Biochemist: The site on RNA polymerase subunit sigma-24 from a SAR86 cluster bacterium mixes aromatic and aliphatic side chains with charged ones. How does a 63-residue minibinder cover the greasy parts without stranding the charges?

The target: MRFSFNQLERLFSSHQHEFFVAALSITRNGAAAEDVVHDALLAVASLQTQPDNLKAYVYRVIRNKALLQIKQAQRLDTSGLDLDHIDRLSMNELSAEERVFIEQALEKITTLQSNQQQVLLLKFFADLSFKDIAAIMDSSINTVSSWYRRGLQQLQEKCDE

The starting binder: SRKESRTAMVIGAAKYLLFLALASGESPEEIRKLKEKIRRLLKKRGLSDEEIEKIIEKVEKSA

This is the structural model for those sequences.
């Protein structure tokens, strides 16, 4: 019933990069992804009872908050606010060569259907199991495996062309 | 931290691009060039040679 603060701290510190990549796979913006992970930590810290699978619960919160962040960022962006400038400043620690390298990877992924994109990003950028990806995407392991296989097949066909 | 997140992005890009090159049947020479680029970028991020080679081996096994 009770939630240990140490348990929560260990979960987030040991999985910080995985949580960040999960958020980034949706937000496509580093600063927004950091905000989503932080907000997810706060949400989990306020829980009255511990979920059966804490890691899976955290990923579900991240997904929901990331989708909201995109919706809010698009609305603010179309209103002329400087949200994009704030987000770009958070990416300033990448070298030009690293940015090009990451962009090349992401460009190929963006040619796929959304679910295929998310599965490939989570598998390669967060090194998650299909079980964890299924929890994030609120889908069965078989469905995730199918999206993975189809996404890879589609990418292989494009490279052959 | 932000540095760890940026490092994870470079690692993810490396794994994905190498996997794609292997799966698409790129020439051994192009794969070698990509591996050398990956080693250079990851070494700059502070990964050890052992860590880098484990990443490359894991991708090769999955391809």
């Amino acid at each position: 019933m009770r939630f240990s603060f140490n348990q929560l701290e260990r979960l987030f510190s040991s999985h910080q990069h995985e949580f960040f990549v999960a958020a980034l796979s949706i937000t496509r913006n580093g600063a927004a992804a950091e905000d989503v992970v932080h907000d997810a930590l706060l949400a989990v810290a306020s829980l009255q009872t511990q979920p059966d699978n804490l890691k899976a619960y955290v990923y579900r919160v991240i997904r929901n908050k990331a989708l909201l962040q995109i919706k809010q960022a698009q609305r603010l962006d179309t209103s002329g606010l400087d949200l994009d400038h704030i987000d770009r400043l958070s990416m300033n620690e990448l070298s030009a060569e690293e940015r090009v390298f990451i962009e090349q990877a992401l460009e190929k992924i963006t040619t796929l259907q959304s679910n295929q994109q998310q599965v490939l990003l989570l598998k390669f950028f967060a090194d998650l199991s299909f079980k964890d990806i299924a929890a994030i995407m609120d889908s069965s392991i078989n469905t995730v495996s199918s999206w993975y296989r189809r996404g890879l097949q589609q990418l292989q066909e494009k490279c052959d062309e | 931290s932000r540095k760890e997140s940026r490092t994870a992005m470079v690692i993810g890009a490396a794994k994905y691009l190498l996997f794609l090159a292997l799966a698409s049947g790129e020439s051994p020479e192009e794969i070698r060039k990509l591996k050398e680029k990956i080693r250079r970028l990851l070494k700059k991020r502070g990964l050890s040679d052992e860590e880098i080679e484990k990443i490359i081996e894991k991708v090769e096994k999955s391809a």

Structural biologist: It lays its first helix along target F101, I102, F124 and F125, while its second reaches F101, E97 and E98. Every structure and binding outcome here is a model's prediction, with nothing measured experimentally.

Biochemist: Take K37L. The binder's K37, in the second helix, rests on target F101.

Structural biologist: The mutant ranks higher and becomes the incumbent. Leucine keeps that contact, and probably suits the aromatic ring better because it brings hydrocarbon without a charge.

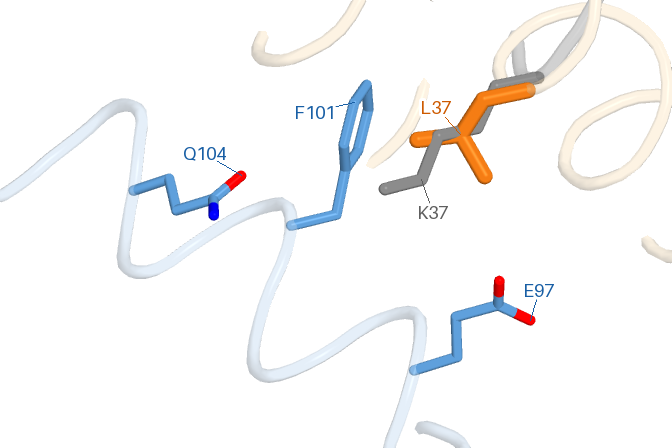
K37L near target E97, F101 and Q104, with the old side chain gray, the new one orange and target residues blue. In every panel, a dashed line is a polar contact in that particular model; the text counts only contacts that most of the models share.

Biochemist: And K15L? In the first helix, K15 lies against target F124, hydrogen-bonds to its backbone and forms a salt bridge with D127.

Structural biologist: That is predicted to be strongly deleterious, and the model cannot place the binder reliably. Leucine can make neither polar interaction, so this lysine's charged tip seems to matter.

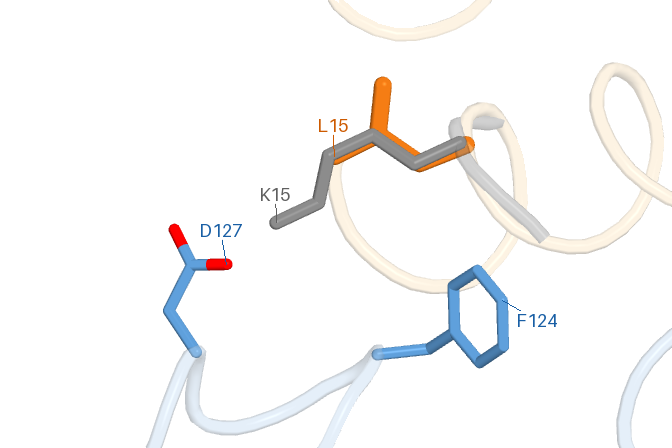
K15L laid onto the earlier design's pose, with target F124 and D127.

Biochemist: What about G12V, where the first helix only grazes target F124 and F125?

Structural biologist: It ranks far lower. Valine meets target H17, V21 and F125, and binder Y16 and V59 gain contacts, but binder M9 loses F125 and hydrogen bonds to target Q16 and H17 disappear. Glycine likely allows a close approach that added bulk disturbs.

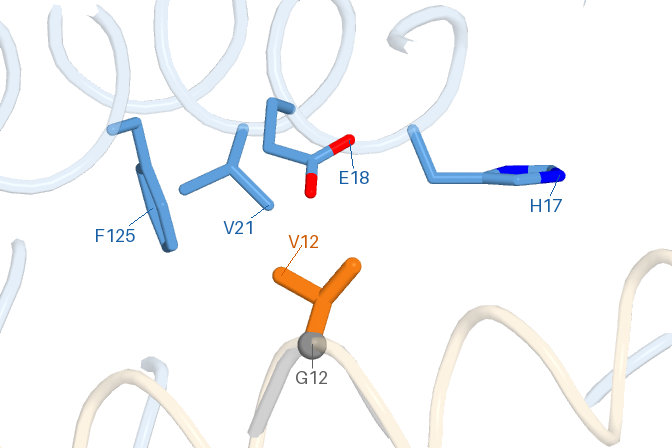
G12V with the old binder laid onto the new pose, beside target H17, E18, V21 and F125.

Biochemist: L17I changes only the branching. The first helix's L17 touches target F101, A105 and K108.

Structural biologist: The prediction is strongly deleterious. Isoleucine retains F101 and A105 but loses K108, although binder L37 picks up target E97. Branching beside the backbone may shorten its useful reach and suit the helix less.

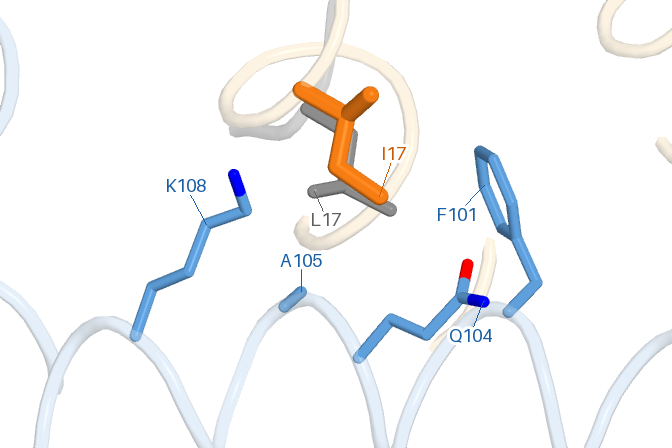
L17I among target F101, Q104, A105 and K108.

Biochemist: How does V10P fare? V10 sits against target E98 and F101.

Structural biologist: It ranks far below the incumbent, with no dependable binding arrangement. Proline lacks the amide hydrogen needed for helical hydrogen bonding, so it probably distorts the first helix.

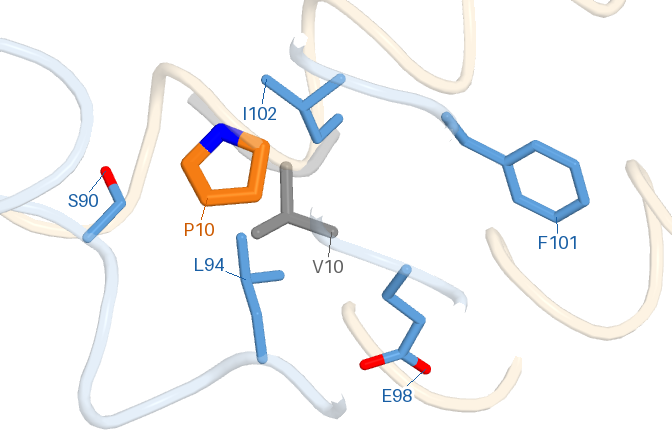
V10P with target L94, E98, F101 and I102.

Biochemist: Its neighbor M9 contacts target H17, I102 and F125. What does M9Q do?

Structural biologist: It is predicted to be highly deleterious, leaving the binder's placement uncertain. Glutamine is similar in length, but its amide would presumably give up water without finding good partners on this largely nonpolar patch.

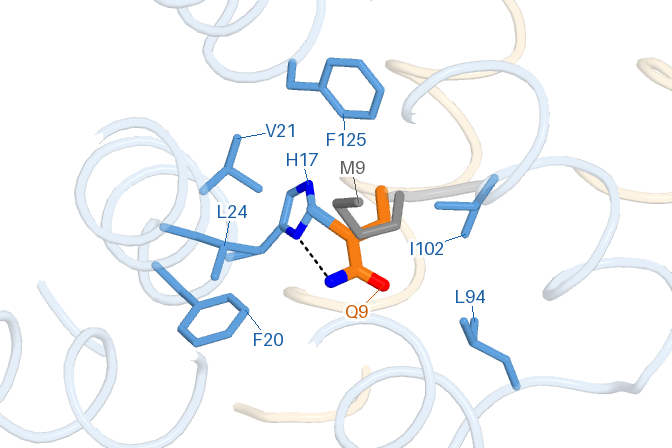
M9Q among target H17, L24, I102 and F125.

Biochemist: R45K keeps the charge. From the second helix, R45 pairs with target E98 and hydrogen-bonds to the backbone of E93.

Structural biologist: The mutant ranks lower. Lysine preserves the salt bridge and leans on E98, but the backbone bond is gone. Arginine's broad guanidinium group appears better able to serve both partners.

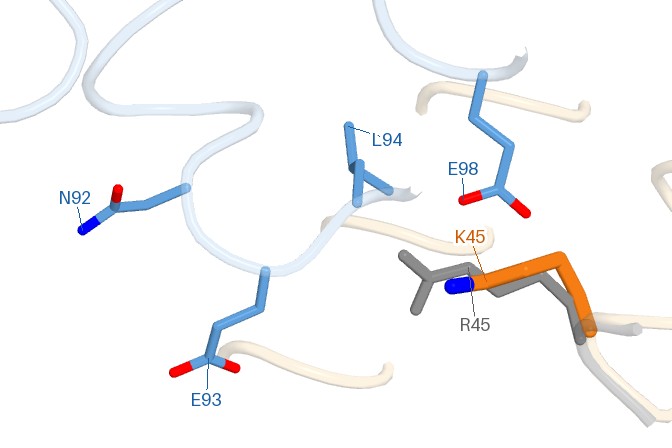
R45K near target E93, L94 and E98.

Biochemist: Consider A8R, in the first helix, where alanine touches target H17.

Structural biologist: This one is predicted to be beneficial and joins K37L in the incumbent. Arginine stays against H17 while adding a salt bridge to target E18 and a hydrogen bond to the backbone of A126. Binder L20 also gains target C159. The likely advantage is reaching polar partners that alanine cannot.

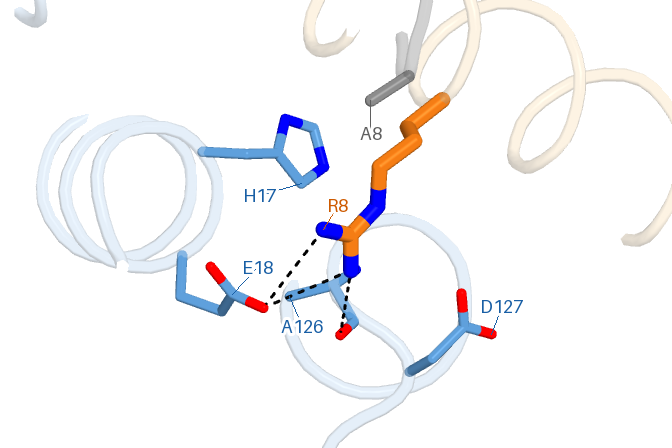
A8R with target H17, E18, A126 and D127.

Biochemist: A13G removes a methyl group that nestles among target F101, I102 and F125.

Structural biologist: The predicted effect is neutral, so the incumbent stands. Glycine just brushes F101, A105 and F125, and binder V10 loses F101. The methyl seems dispensable, though the thinner contacts don't explain why.

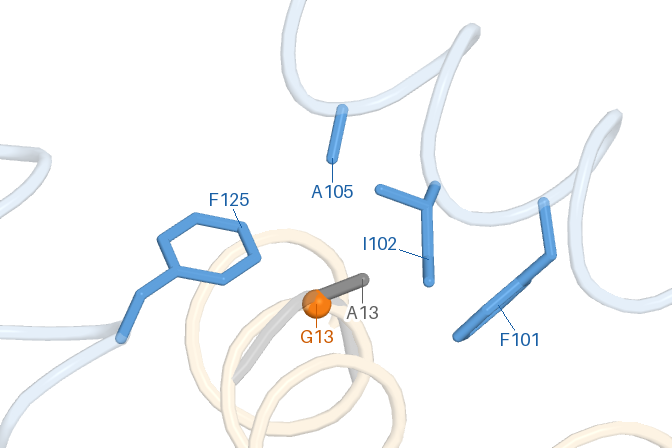
A13G beside target F101, I102, A105 and F125.

Biochemist: One position along, A14 lies against target F101. What happens with A14R?

Structural biologist: It ranks much lower, and no trustworthy complex emerges. There may be too little room beside the ring for such a long side chain.

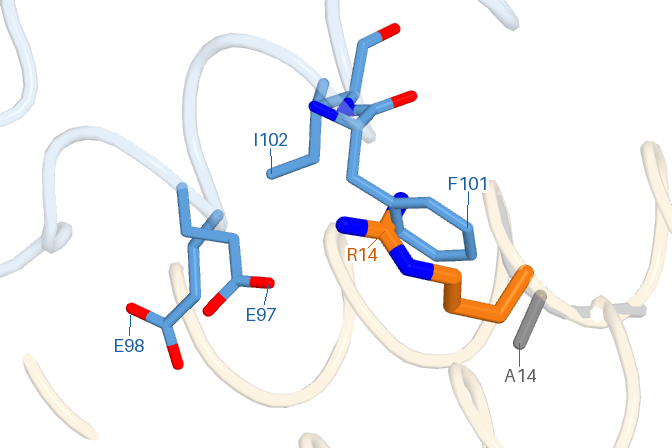
A14R laid onto the earlier design's pose, with target E97, E98, F101 and I102.

Biochemist: And A14V, at that same contact with F101?

Structural biologist: That too is predicted to be strongly deleterious. Valine touches F101, as binder L34 now does, and binder R6 bonds to the backbone of target L89. However, binder V10 loses F101 and L20 loses C159. Since a charged and a nonpolar replacement both suffer, size is the likelier problem.

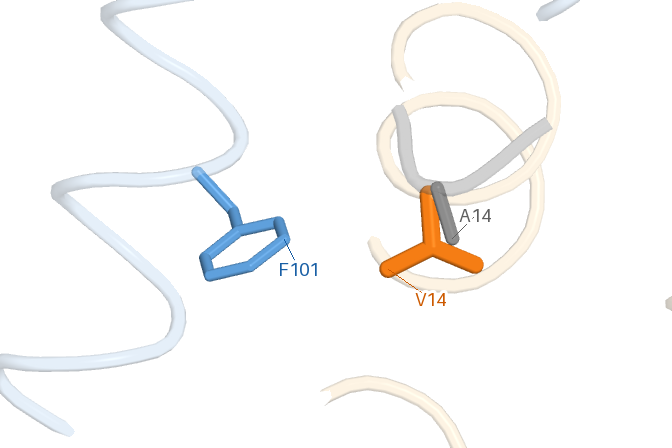
A14V against target F101.

Biochemist: What of A13V, enlarging the alanine that faces target F101, I102 and F125?

Structural biologist: It ranks lower than the incumbent. Valine adds target A105, and the binder's N-terminal end gains contacts, but binder Y16 loses A105 and I109, and R8 loses its bond to A126. With glycine tolerated, I infer a tight space where extra bulk displaces the neighbors.

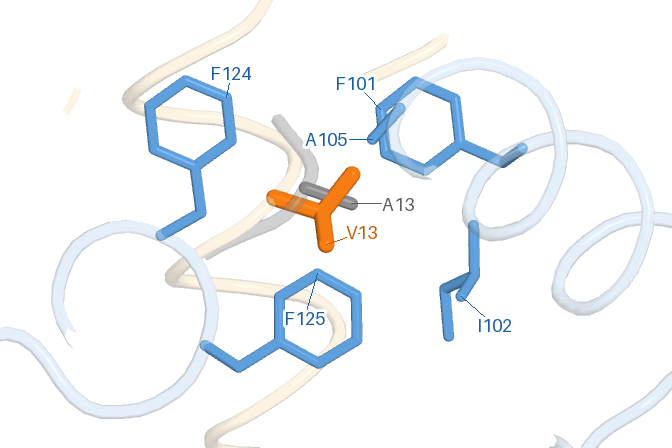
A13V among target F101, I102, A105, F124 and F125.

Biochemist: Suppose L17I is made with A8R now present. Leucine still touches target F101, A105 and K108.

Structural biologist: The substitution is predicted to be deleterious, though less severely than before. Isoleucine again misses K108, and binder V10 loses F101. The repeated loss of K108 suggests that leucine's shape fits better.

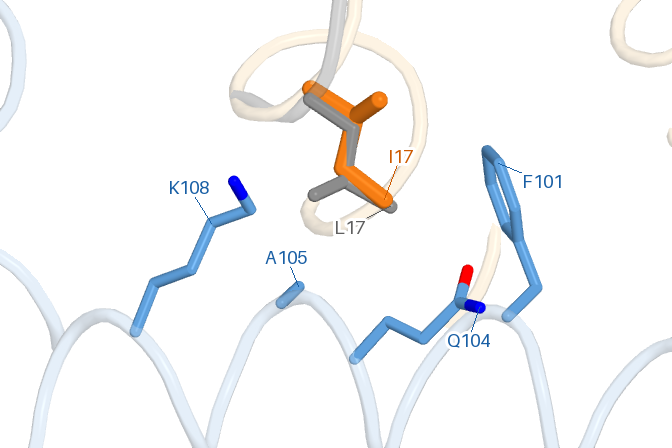
L17I in the binder carrying A8R, with target F101, Q104, A105 and K108.

Biochemist: Y16F removes a hydroxyl from the first helix. The tyrosine sits among target A105, K108, I109, F124 and L155.

Structural biologist: It ranks higher, and the incumbent takes on F16. The partners are unchanged, so contacts alone don't explain the gain. Plausibly, this mostly nonpolar pocket prefers a ring with no hydroxyl to strip of water.

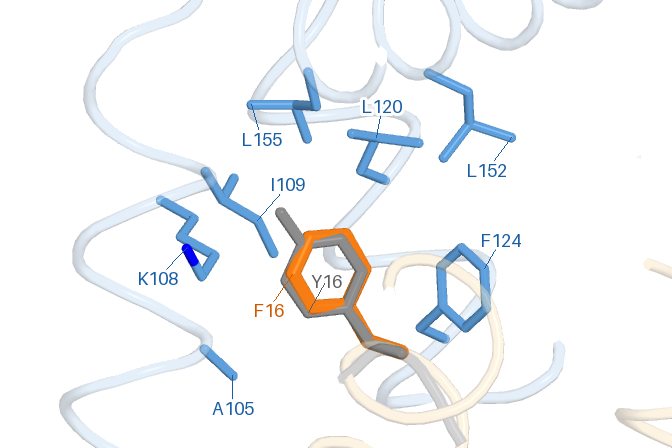
Y16F among target A105, K108, I109, F124 and L155.

Biochemist: D49T is in the third helix, where the aspartate has no lasting contact with the target.

Structural biologist: It comes out neutral in the prediction and is not kept. Threonine also stays clear of the target, which probably accounts for the indifference. Binder L20 loses target C159 without evident cost.

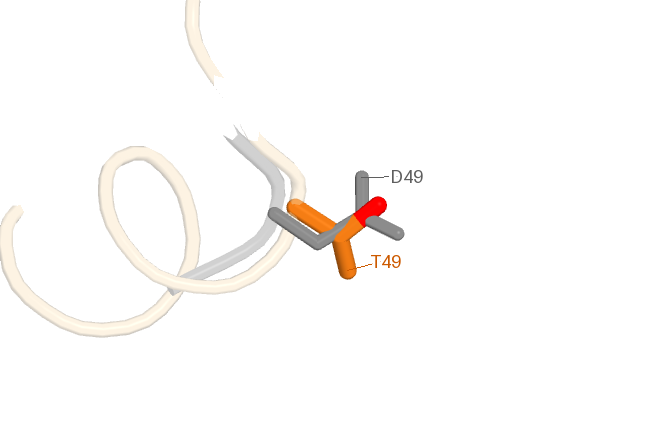
D49T, with no target residue close enough to be drawn.

Biochemist: Near the start of the first helix, R6 forms a salt bridge with target E34 and rests on M91 and L94. How does R6N compare?

Structural biologist: The two rank about level, so arginine stays. Asparagine keeps only L94. The bridge may be worth little because it is peripheral, and binder R2 also pairs with E34 in the incumbent.

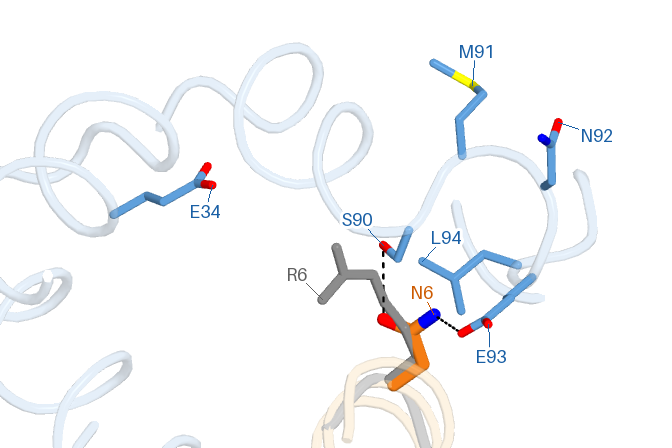
R6N near target E34, M91, E93 and L94.

Biochemist: And A23I, at the helix's far end, where alanine meets target Q156?

Structural biologist: It is predicted to be neutral and is not carried forward. Isoleucine keeps Q156, adds a backbone hydrogen bond with it and reaches target L152. Meanwhile, binder K3 and K15 lose hydrogen bonds to target E93 and F124, and L20 loses Q156. Gains and losses may cancel.

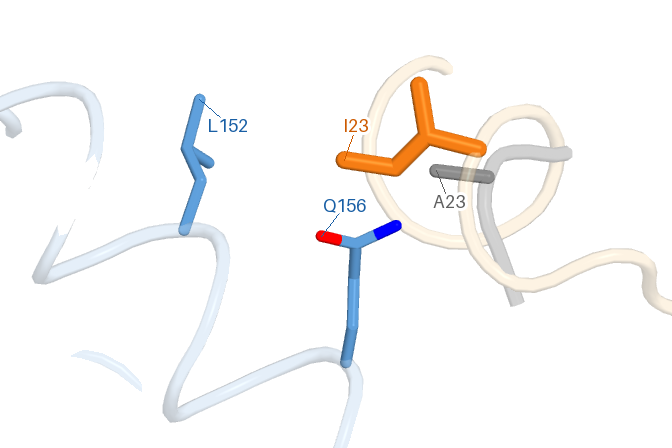
A23I beside target L152 and Q156.

Biochemist: Which design leads overall?

Structural biologist: The one combining K37L, A8R and Y16F. It ranks far higher than the starting binder, and its interface is predicted with confidence.

Its sequence: SRKESRTRMVIGAAKFLLFLALASGESPEEIRKLKELIRRLLKKRGLSDEEIEKIIEKVEKSA

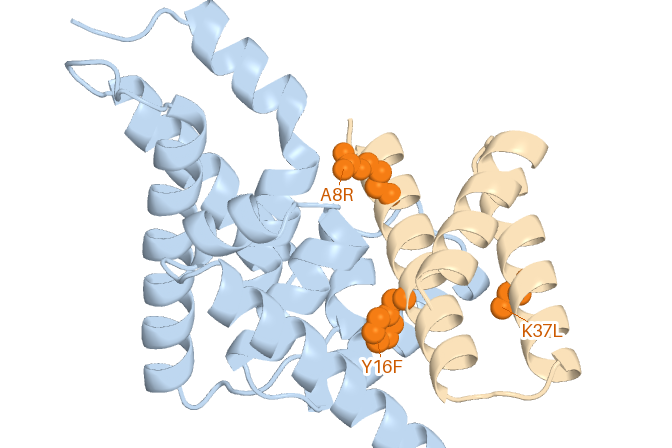
The whole final complex, with the target pale blue, the binder pale orange and the side chains that differ from the start as orange spheres.

Biochemist: What does this target want from a binder?

Structural biologist: The predictions favor an unbroken first helix with a closely fitted nonpolar face. Binder M9 covers target I102 and F125, F16 occupies the pocket by I109, F124 and L155, and L17 spans F101 to K108. From the second helix, L37 adds hydrocarbon against F101. Between the large side chains, small ones are preferred: glycine at 12, alanine or glycine at 13, and alanine at 14.

Around that face, the predictions favor positive side chains that reach both a carboxylate and the target's backbone: R8 to E18 and A126, K15 to D127 and F124, and R45 to E98 and E93. Binder positions 6, 23 and 49 tolerate the substitutions tried. What they disfavor in the binder is bulk at 12 through 14, proline at 10, an amide at 9, isoleucine at 17, and trimming the polar reach of 15 or 45.